Nanobody mutants against a Tropicimonas DUF1127 protein

The target is a DUF1127 domain-containing protein from Tropicimonas.

Target sequence: MAMNDVALGTLPGVSPLRTLRANFADWRRRRAIFWQTYRELDSMSDRELADLRMCRADFYYLAKCKAEAAV

Starting nanobody, numbered sequentially along the chain: QVQLVESGGGVVQAGGSLRLSCAASGSTFSIFRMAWYRQAPGNVRRLVAAISSSGSNTNYEDSVRGRFTISRDNAENTVSLQMNSLKPEDTAIYYCNVFSENLSRGRLQFSWGQGTQVTVSS

Predicted starting complex, target first:
């Protein structure tokens, strides 16, 4: 009986709930950066994209790369 | 401004290897993706390989998959392309490309190097 509370995760470190909140916060931040980046890319004119040698087919991947660079 | 310097091009026999290197310099940017493109005479510039800044996503043109390896040096803002089993079809000007953000203005930038010639003789 005395072992249940002590043995079952009263030890210090990372709590499962704090880890889940941190993971969700990271996911929300990366998702926001993805869509912000995608909208910025999508607002470029066809002339601007041609000058940069970009195509709209790359936008998803580019936004993904920027979102992944975010901590 | 991001400035890009490619190096490592040259002439090599079929079956040989080359390693291209591209260093990004400047003090006010954050890089999200680095890539190599190539352009053969009379053709459009095409993606060869790309790597995300984390290194977790790589992408290769089908014709180079298994022969070329893109890599990134996390200390030096350098991207490299190891090219093995080279074929005459790989002859082209190779361009370094960087997708970044100017930190002082927050604007997305898509920057190109000057290019380095790779010639594969049969």
């Amino acid at each position: 009986m005395a072992m249940n509370d002590v043995a079952l995760g009263t030890l210090p470190g990372v709590s499962p709930l704090r880890t889940l909140r941190a993971n969700f916060a990271d996911w929300r931040r990366r998702r926001a950066i993805f869509w912000q980046t995608y909208r910025e890319l999508d607002s470029m004119s066809d002339r601007e994209l041609a000058d940069l040698r970009m195509c709209r087919a790359d936008f998803y991947y580019l936004a993904k790369c920027k979102a992944e660079a975010a901590v | 401004q991001v400035q890009l310097v490619e190096s490592g091009g040259g002439v090599v026999q079929a079956g040989g290897s080359l390693r291209l290197s591209c260093a990004a310099s400047g003090s006010t940017f954050s890089i999200f993706r680095m890539a190599w493109y190539r352009q053969a005479p009379g053709n459009v510039r095409r993606l060869v390989a790309a790597i995300s800044s984390s290194g977790s996503n790589t992408n290769y043109e089908d014709s180079v998959r298994g022969r070329f390896t893109i890599s990134r040096d996390n200390a030096e803002n350098t991207v490299s392309l190891q090219m093995n089993s080279l074929k005459p079809e790989d002859t082209a000007i190779y361009y370094c490309n960087v997708f970044s953000e100017n930190l002082s203005r927050g604007r997305l930038q898509f920057s190109w190097g000057q290019g380095t010639q790779v010639t594969v003789s049969s």

All structures and outcomes here are computed predictions, and none comes from an assay.

1. S52F replaces a CDR2 serine that lightly contacts the target's Tyr61, Cys65 and Glu68. The mutant scores below the baseline, which is the starting design. It cannot be placed reliably on the target, perhaps because the ring is too large for this spot.

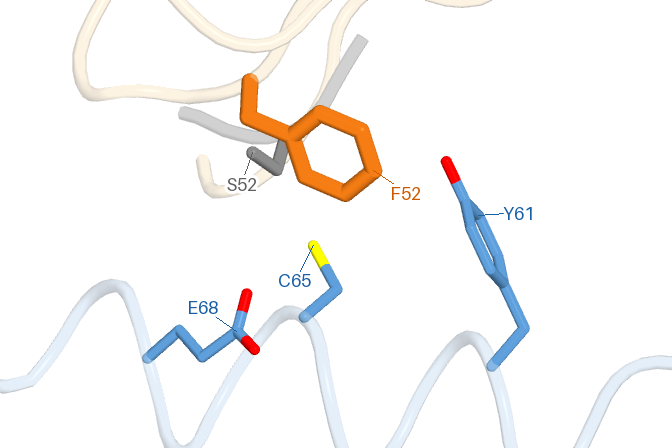
S52F near Tyr61, Cys65 and Glu68, with the old side chain gray, the new one orange and target residues blue. Here and below, any dashes link polar atoms that lie close in one sampled model; a bond that most other predictions lack is treated as absent in the text.

2. F110L changes a CDR3 phenylalanine resting against the target's Met54 and Leu62. This is predicted to weaken binding. The modelled pose is uncertain, but leucine may cover this hydrophobic patch less fully.

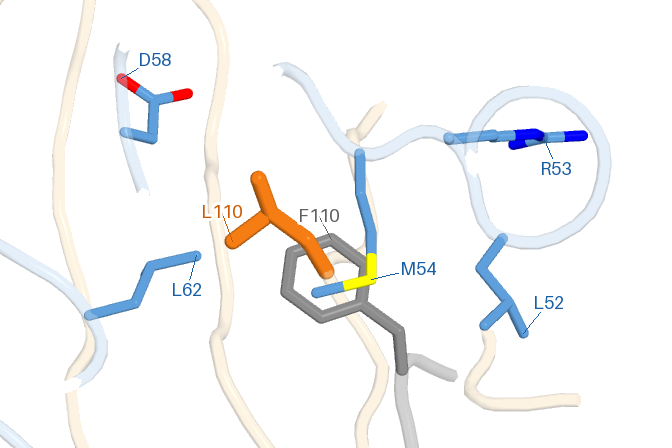
F110L with the target's Leu52, Arg53, Met54, Asp58 and Leu62.

3. G106H adds a side chain to a CDR3 glycine that grazes the target's Glu40. The mutant scores about level with the baseline and is not kept. No dependable pose shows what the histidine does.

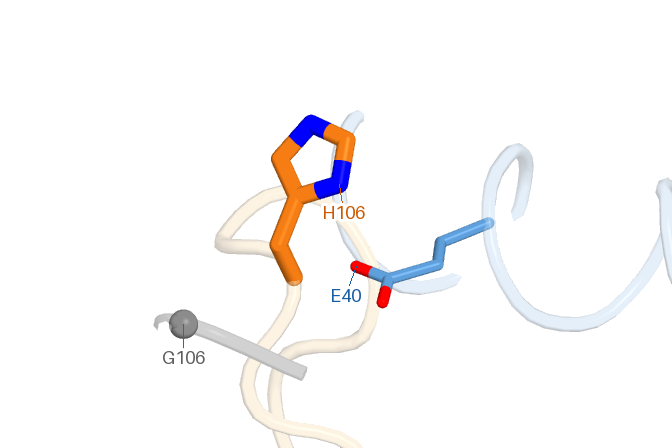
G106H overlaid on the baseline's pose, with the target's Glu40.

4. R33K/I51L/N57R alters CDR1 and CDR2. Arg33 lies against the target's Leu62 and Cys65, Ile51 brushes its Tyr61, and Asn57 hydrogen-bonds to its Glu68. Together the mutations score below the baseline. The pose is unclear, and no single change can be blamed.

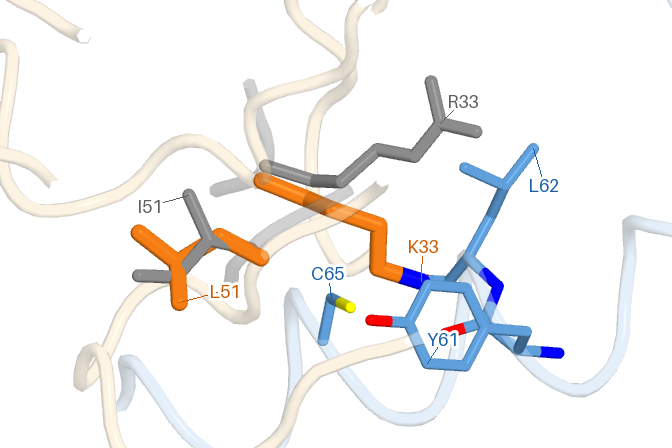
R33K and I51L overlaid on the baseline's pose, near the target's Tyr61, Leu62 and Cys65.

5. R33M changes only the CDR1 arginine over the target's Leu62 and Cys65. It is predicted to strengthen binding and becomes the baseline. Met33 keeps both contacts and adds the target's Tyr61, which now also meets the binder's Ala50 and Asn59 and forms a backbone hydrogen bond with Asn57. An uncharged, flexible chain probably suits this nonpolar stretch of helix better than a charged one.

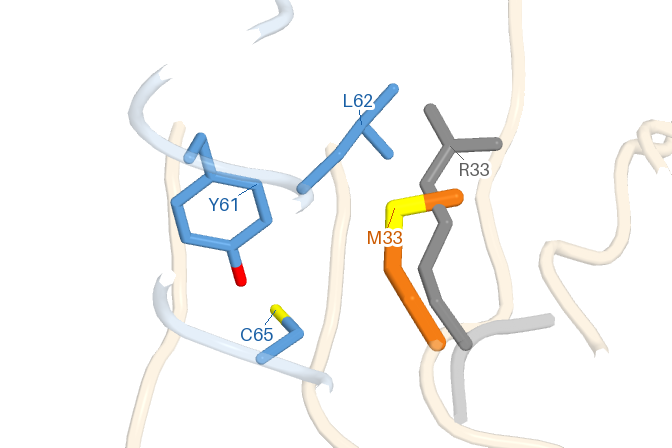
R33M with the target's Tyr61, Leu62 and Cys65.

6. F32Y/S54L/G106A touches all three CDRs. Phe32 covers the target's Cys65, Lys66 and Ala69, Ser54 hydrogen-bonds to its Glu68, and Gly106 skims its Glu40. The mutant scores far below the baseline, with no reliable pose. Leucine cannot make the serine's side-chain hydrogen bond, though the loss could lie elsewhere.

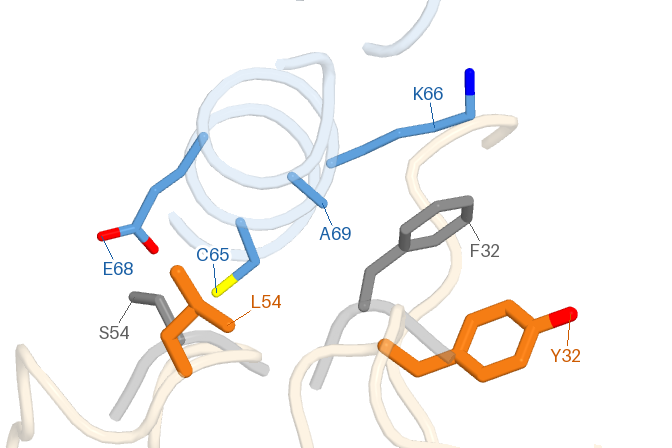
F32Y and S54L overlaid on the baseline's pose, near the target's Cys65, Lys66, Glu68 and Ala69.

7. G106L puts a branched hydrophobic residue at the glycine beside the target's Glu40. Binding is predicted to weaken sharply. The pose is unresolved and the contacts offer no explanation. Size alone seems unlikely, since histidine made little difference.

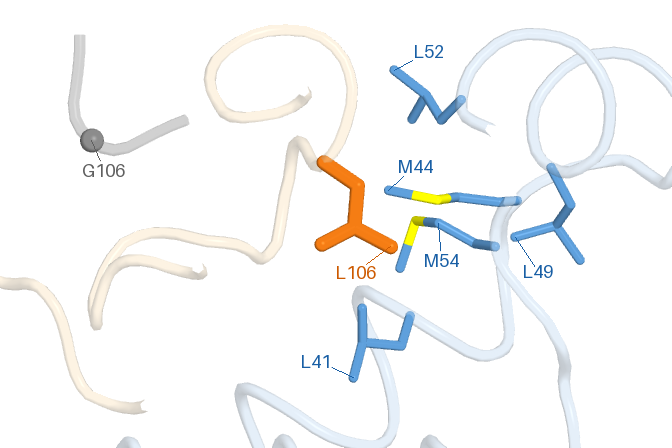
G106L overlaid on the baseline's pose, with the target's Leu41, Met44, Leu49, Leu52 and Met54.

8. F99Y adds a hydroxyl to the CDR3 ring that sits on the target's Leu62. The result scores far below the baseline. Its placement is doubtful, but burying a polar group against a hydrophobic surface could account for the drop.

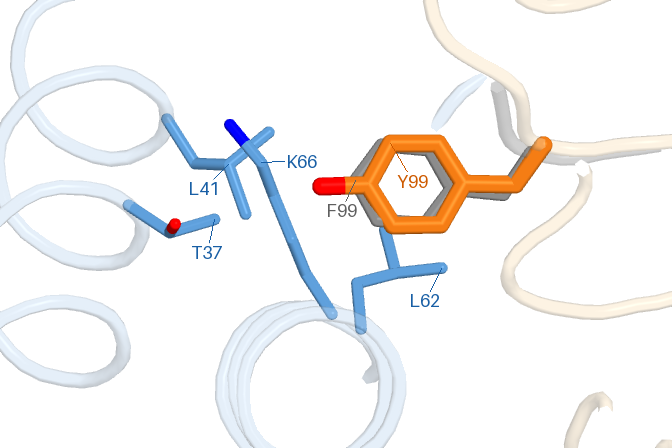
F99Y with the target's Thr37, Leu41, Leu62 and Lys66.

9. G106R brings a positive charge to the glycine near the target's Glu40. Predicted binding is essentially unchanged, and the baseline stays. The arginine makes no lasting target contact, so the nearby opposite charge apparently goes unused.

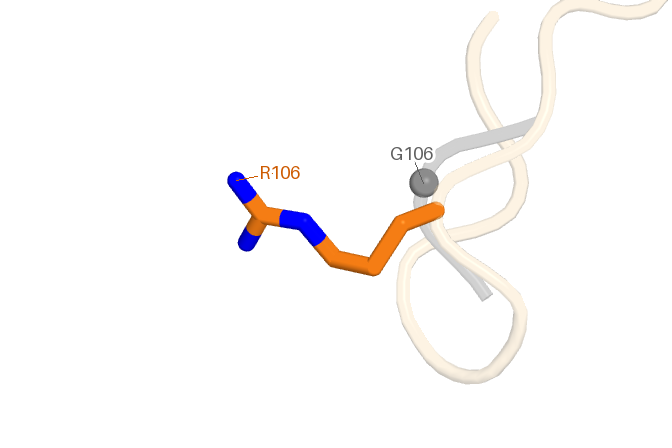
G106R, with no target residue close enough to be drawn.

10. S54R/S56R/F110A replaces two serines that hydrogen-bond to the target's Glu68 and the ring over its Arg53, Met54 and Leu62. This is predicted to weaken binding greatly. No clear pose emerges, and either crowding around the glutamate or losing the ring could be responsible.

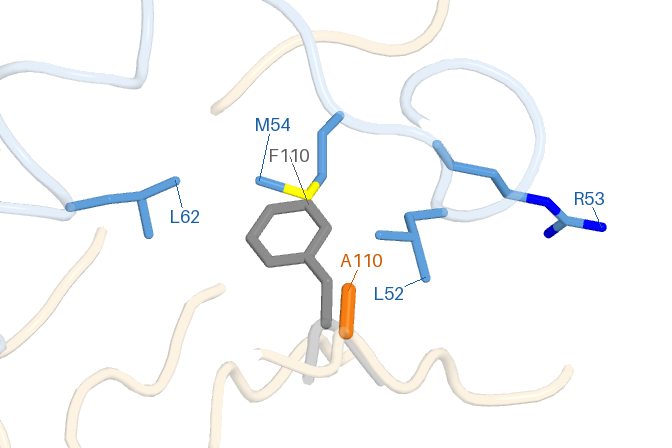
F110A with the target's Leu52, Arg53, Met54 and Leu62.

11. N57S shortens a CDR2 residue that leans on the target's Tyr61 and Lys64 and has a backbone hydrogen bond with Tyr61. The mutant scores above the baseline and replaces it. Ser57 keeps that bond and gains one to the target's Glu68, suggesting that a short hydroxyl side chain is better placed to meet the carboxylate.

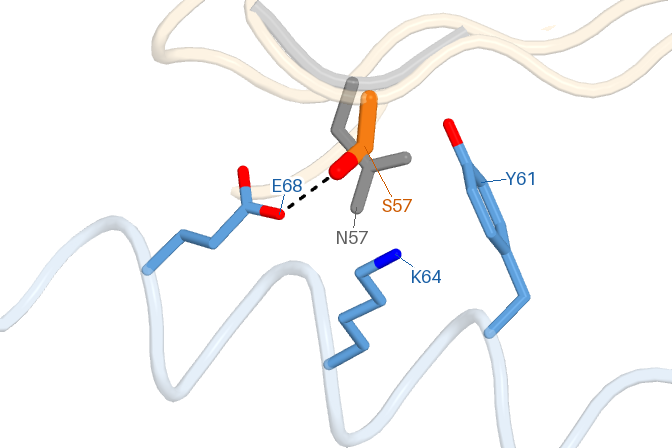
N57S with the target's Tyr61, Lys64 and Glu68.

12. S30R/F32Y/F110W changes CDR1 and CDR3. Ser30 has no consistent target contact, Phe32 covers the target's Cys65, Lys66 and Ala69, and Phe110 rests on its Arg53, Met54 and Leu62. The combination is predicted to strengthen binding, and all three mutations carry forward. Arg30 makes no persistent contact here, Tyr32 keeps the same partners, and the binder's Leu108 loses touch with Lys66. Trp110 hydrogen-bonds to the backbone of the target's Leu52 and Arg53 while covering Leu52, Met54 and Leu62. That makes it the likeliest contributor, although it is not tested alone.

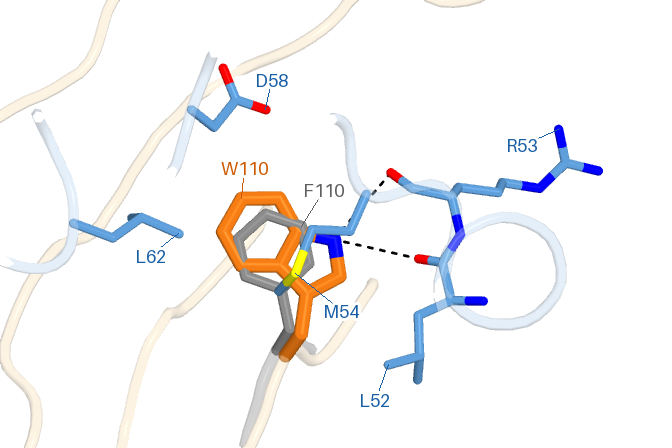
F110W with the target's Leu52, Arg53, Met54, Asp58 and Leu62.

13. A50I/S54R/T58I falls within CDR2, where Ala50 contacts the target's Tyr61, Thr58 grazes it, and Ser54 hydrogen-bonds to the target's Glu68. It scores far below the baseline. Ile50 still meets Tyr61, Ile58 makes no regular contact, and Arg54 trades Glu68 for the target's terminal Val71, bonding to its backbone. The binder's Met33 loses Tyr61 and Leu62, and its Ser52 loses Cys65. The larger residues may push the binder off the helix.

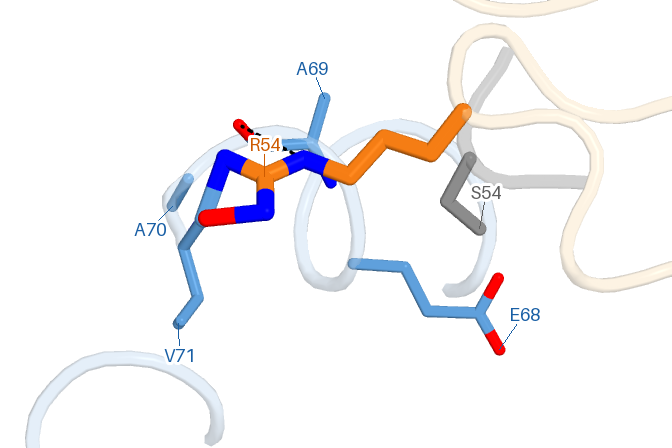
S54R with the target's Glu68, Ala69, Ala70 and Val71.

14. A50R/T58I/G106S changes the same two neighbors of the target's Tyr61, plus Gly106, which now has no stable target contact. The mutant scores above the baseline and takes its place. Arg50 lies along Tyr61 and forms a salt bridge with the target's Asp58, while the binder's Ser57 gains a hydrogen bond to Lys64. Ile58 and Ser106 only brush Tyr61 and Glu40, respectively. The salt bridge is a plausible source of the gain, but three changes arrive together.

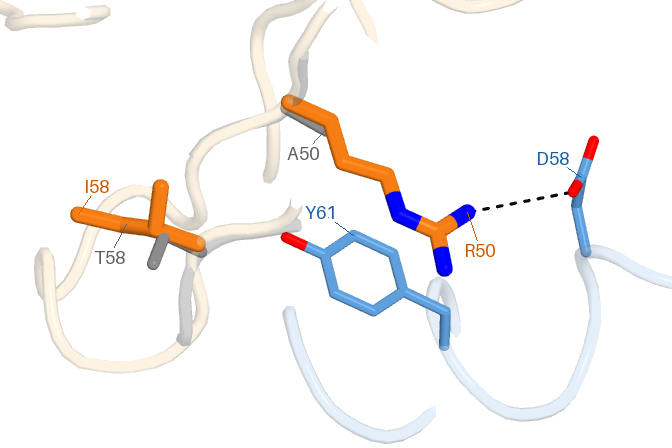
A50R and T58I with the target's Asp58 and Tyr61.

15. Y32E/R50K/I58T replaces the ring over the target's Cys65, Lys66 and Ala69, the arginine spanning its Asp58 and Tyr61, and the isoleucine at the edge of Tyr61. A large weakening of binding is predicted. With the pose uncertain, the lost aromatic surface and lysine's shorter reach are only possible causes.

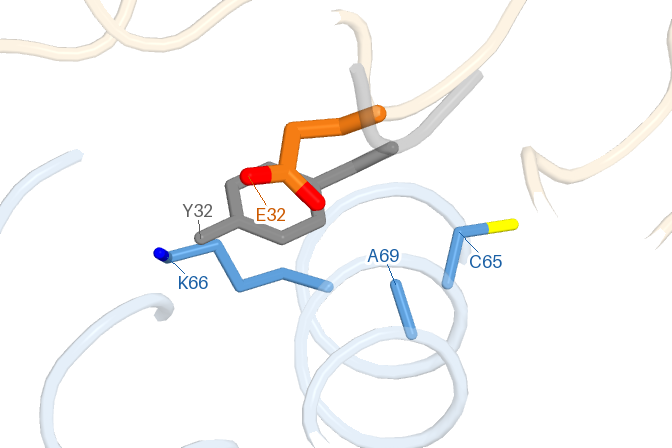
Y32E with the target's Cys65, Lys66 and Ala69.

16. R50T changes only the arginine that pairs with the target's Asp58 and lies along its Tyr61. This mutant scores below the baseline. Thr50 contacts and hydrogen-bonds to Tyr61, but the salt bridge disappears, as does a backbone hydrogen bond between the binder's Ser52 and Tyr61. Arginine's reach to Asp58 therefore seems to matter.

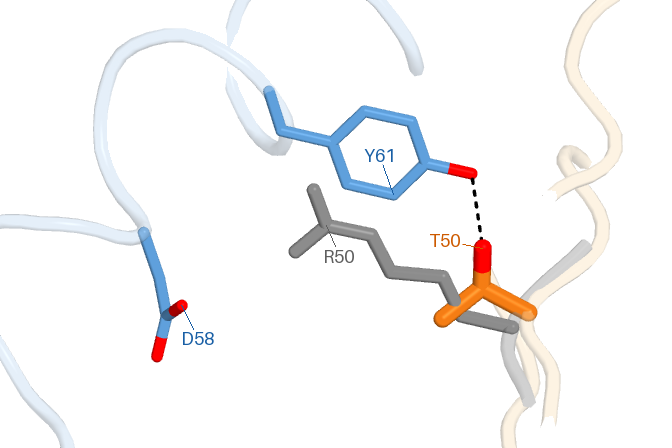
R50T with the target's Asp58 and Tyr61.

17. R50K/S53D/F99M alters that arginine again, along with a CDR2 serine skimming the target's Ala69 and the phenylalanine on its Leu41 and Leu62. The trio scores far below the baseline and has no trustworthy pose. Lysine may bridge less well, aspartate may repel the target's nearby Glu68, or methionine may fit worse than the ring.

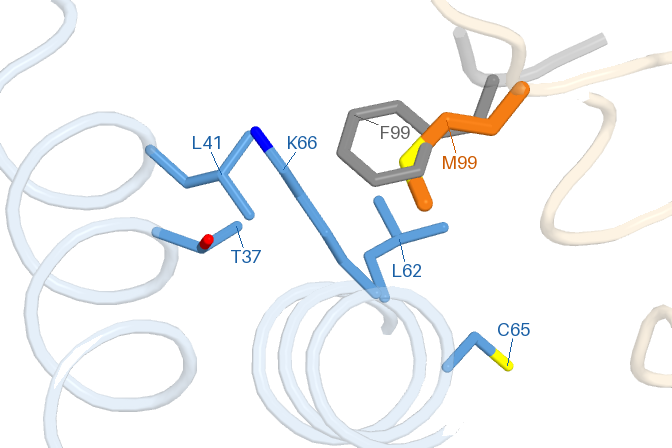
F99M with the target's Thr37, Leu41, Leu62, Cys65 and Lys66.

18. E101W replaces the CDR3 glutamate that forms a salt bridge with the target's Lys66. It is predicted to weaken binding. Trp101 only grazes the target's Glu40 and Lys66, and the binder's Met33 loses Leu62. These light contacts apparently do not make up for the charge pair.

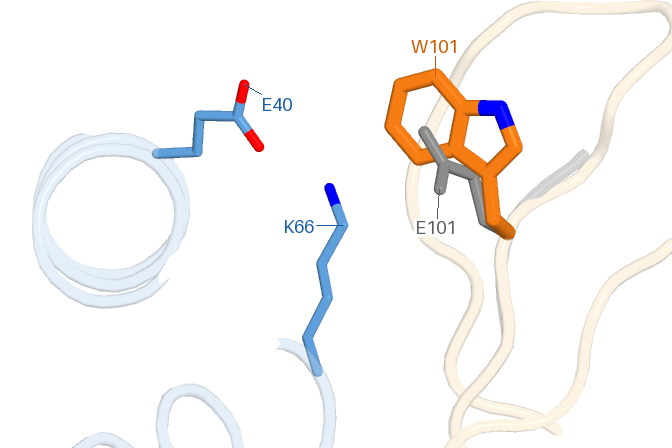
E101W with the target's Glu40 and Lys66.

The best design is mutant 14, S30R/F32Y/R33M/A50R/N57S/T58I/G106S/F110W relative to the start. It scores far above the starting nanobody, and its interface is modelled with confidence.

Final sequence: QVQLVESGGGVVQAGGSLRLSCAASGSTFRIYMMAWYRQAPGNVRRLVARISSSGSSINYEDSVRGRFTISRDNAENTVSLQMNSLKPEDTAIYYCNVFSENLSRSRLQWSWGQGTQVTVSS

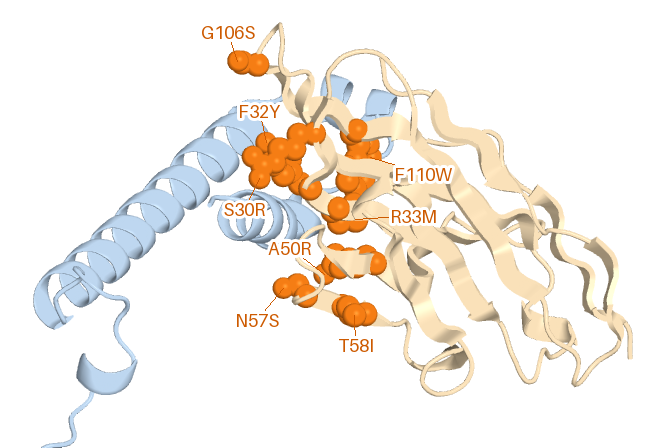
The final complex, with the target pale blue, the binder pale orange and side chains that differ from the start as orange spheres.

Against this target, the predictions favor a hydrophobic center edged by polar contacts. The center uses the binder's Met33 on the target's Tyr61, Leu62 and Cys65, and its Phe99 on Leu41 and Leu62, with Leu108 alongside on Glu40 and Leu41. They also favor an aromatic residue at binder position 32, over Cys65, Lys66 and Ala69, and a large ring at 110. There tryptophan, like the framework's Trp112, bonds to the backbone of the target's Leu52.

At the edges, the predictions favor small hydroxyl side chains at binder positions 52, 54, 56 and 57, all hydrogen-bonding to the target's Glu68. Two salt bridges complete the interface, from the binder's Arg50 to Asp58 and from its Glu101 to Lys66. Binder positions 30, 58 and 106 have less certain value, though Arg30 reaches the target's Ala69 in the final model.

The changes to avoid, on these predictions, are a positive charge at binder position 33, bulk among the CDR2 serines, a hydroxyl on Phe99, leucine at 106 or 110, and loss of either salt bridge.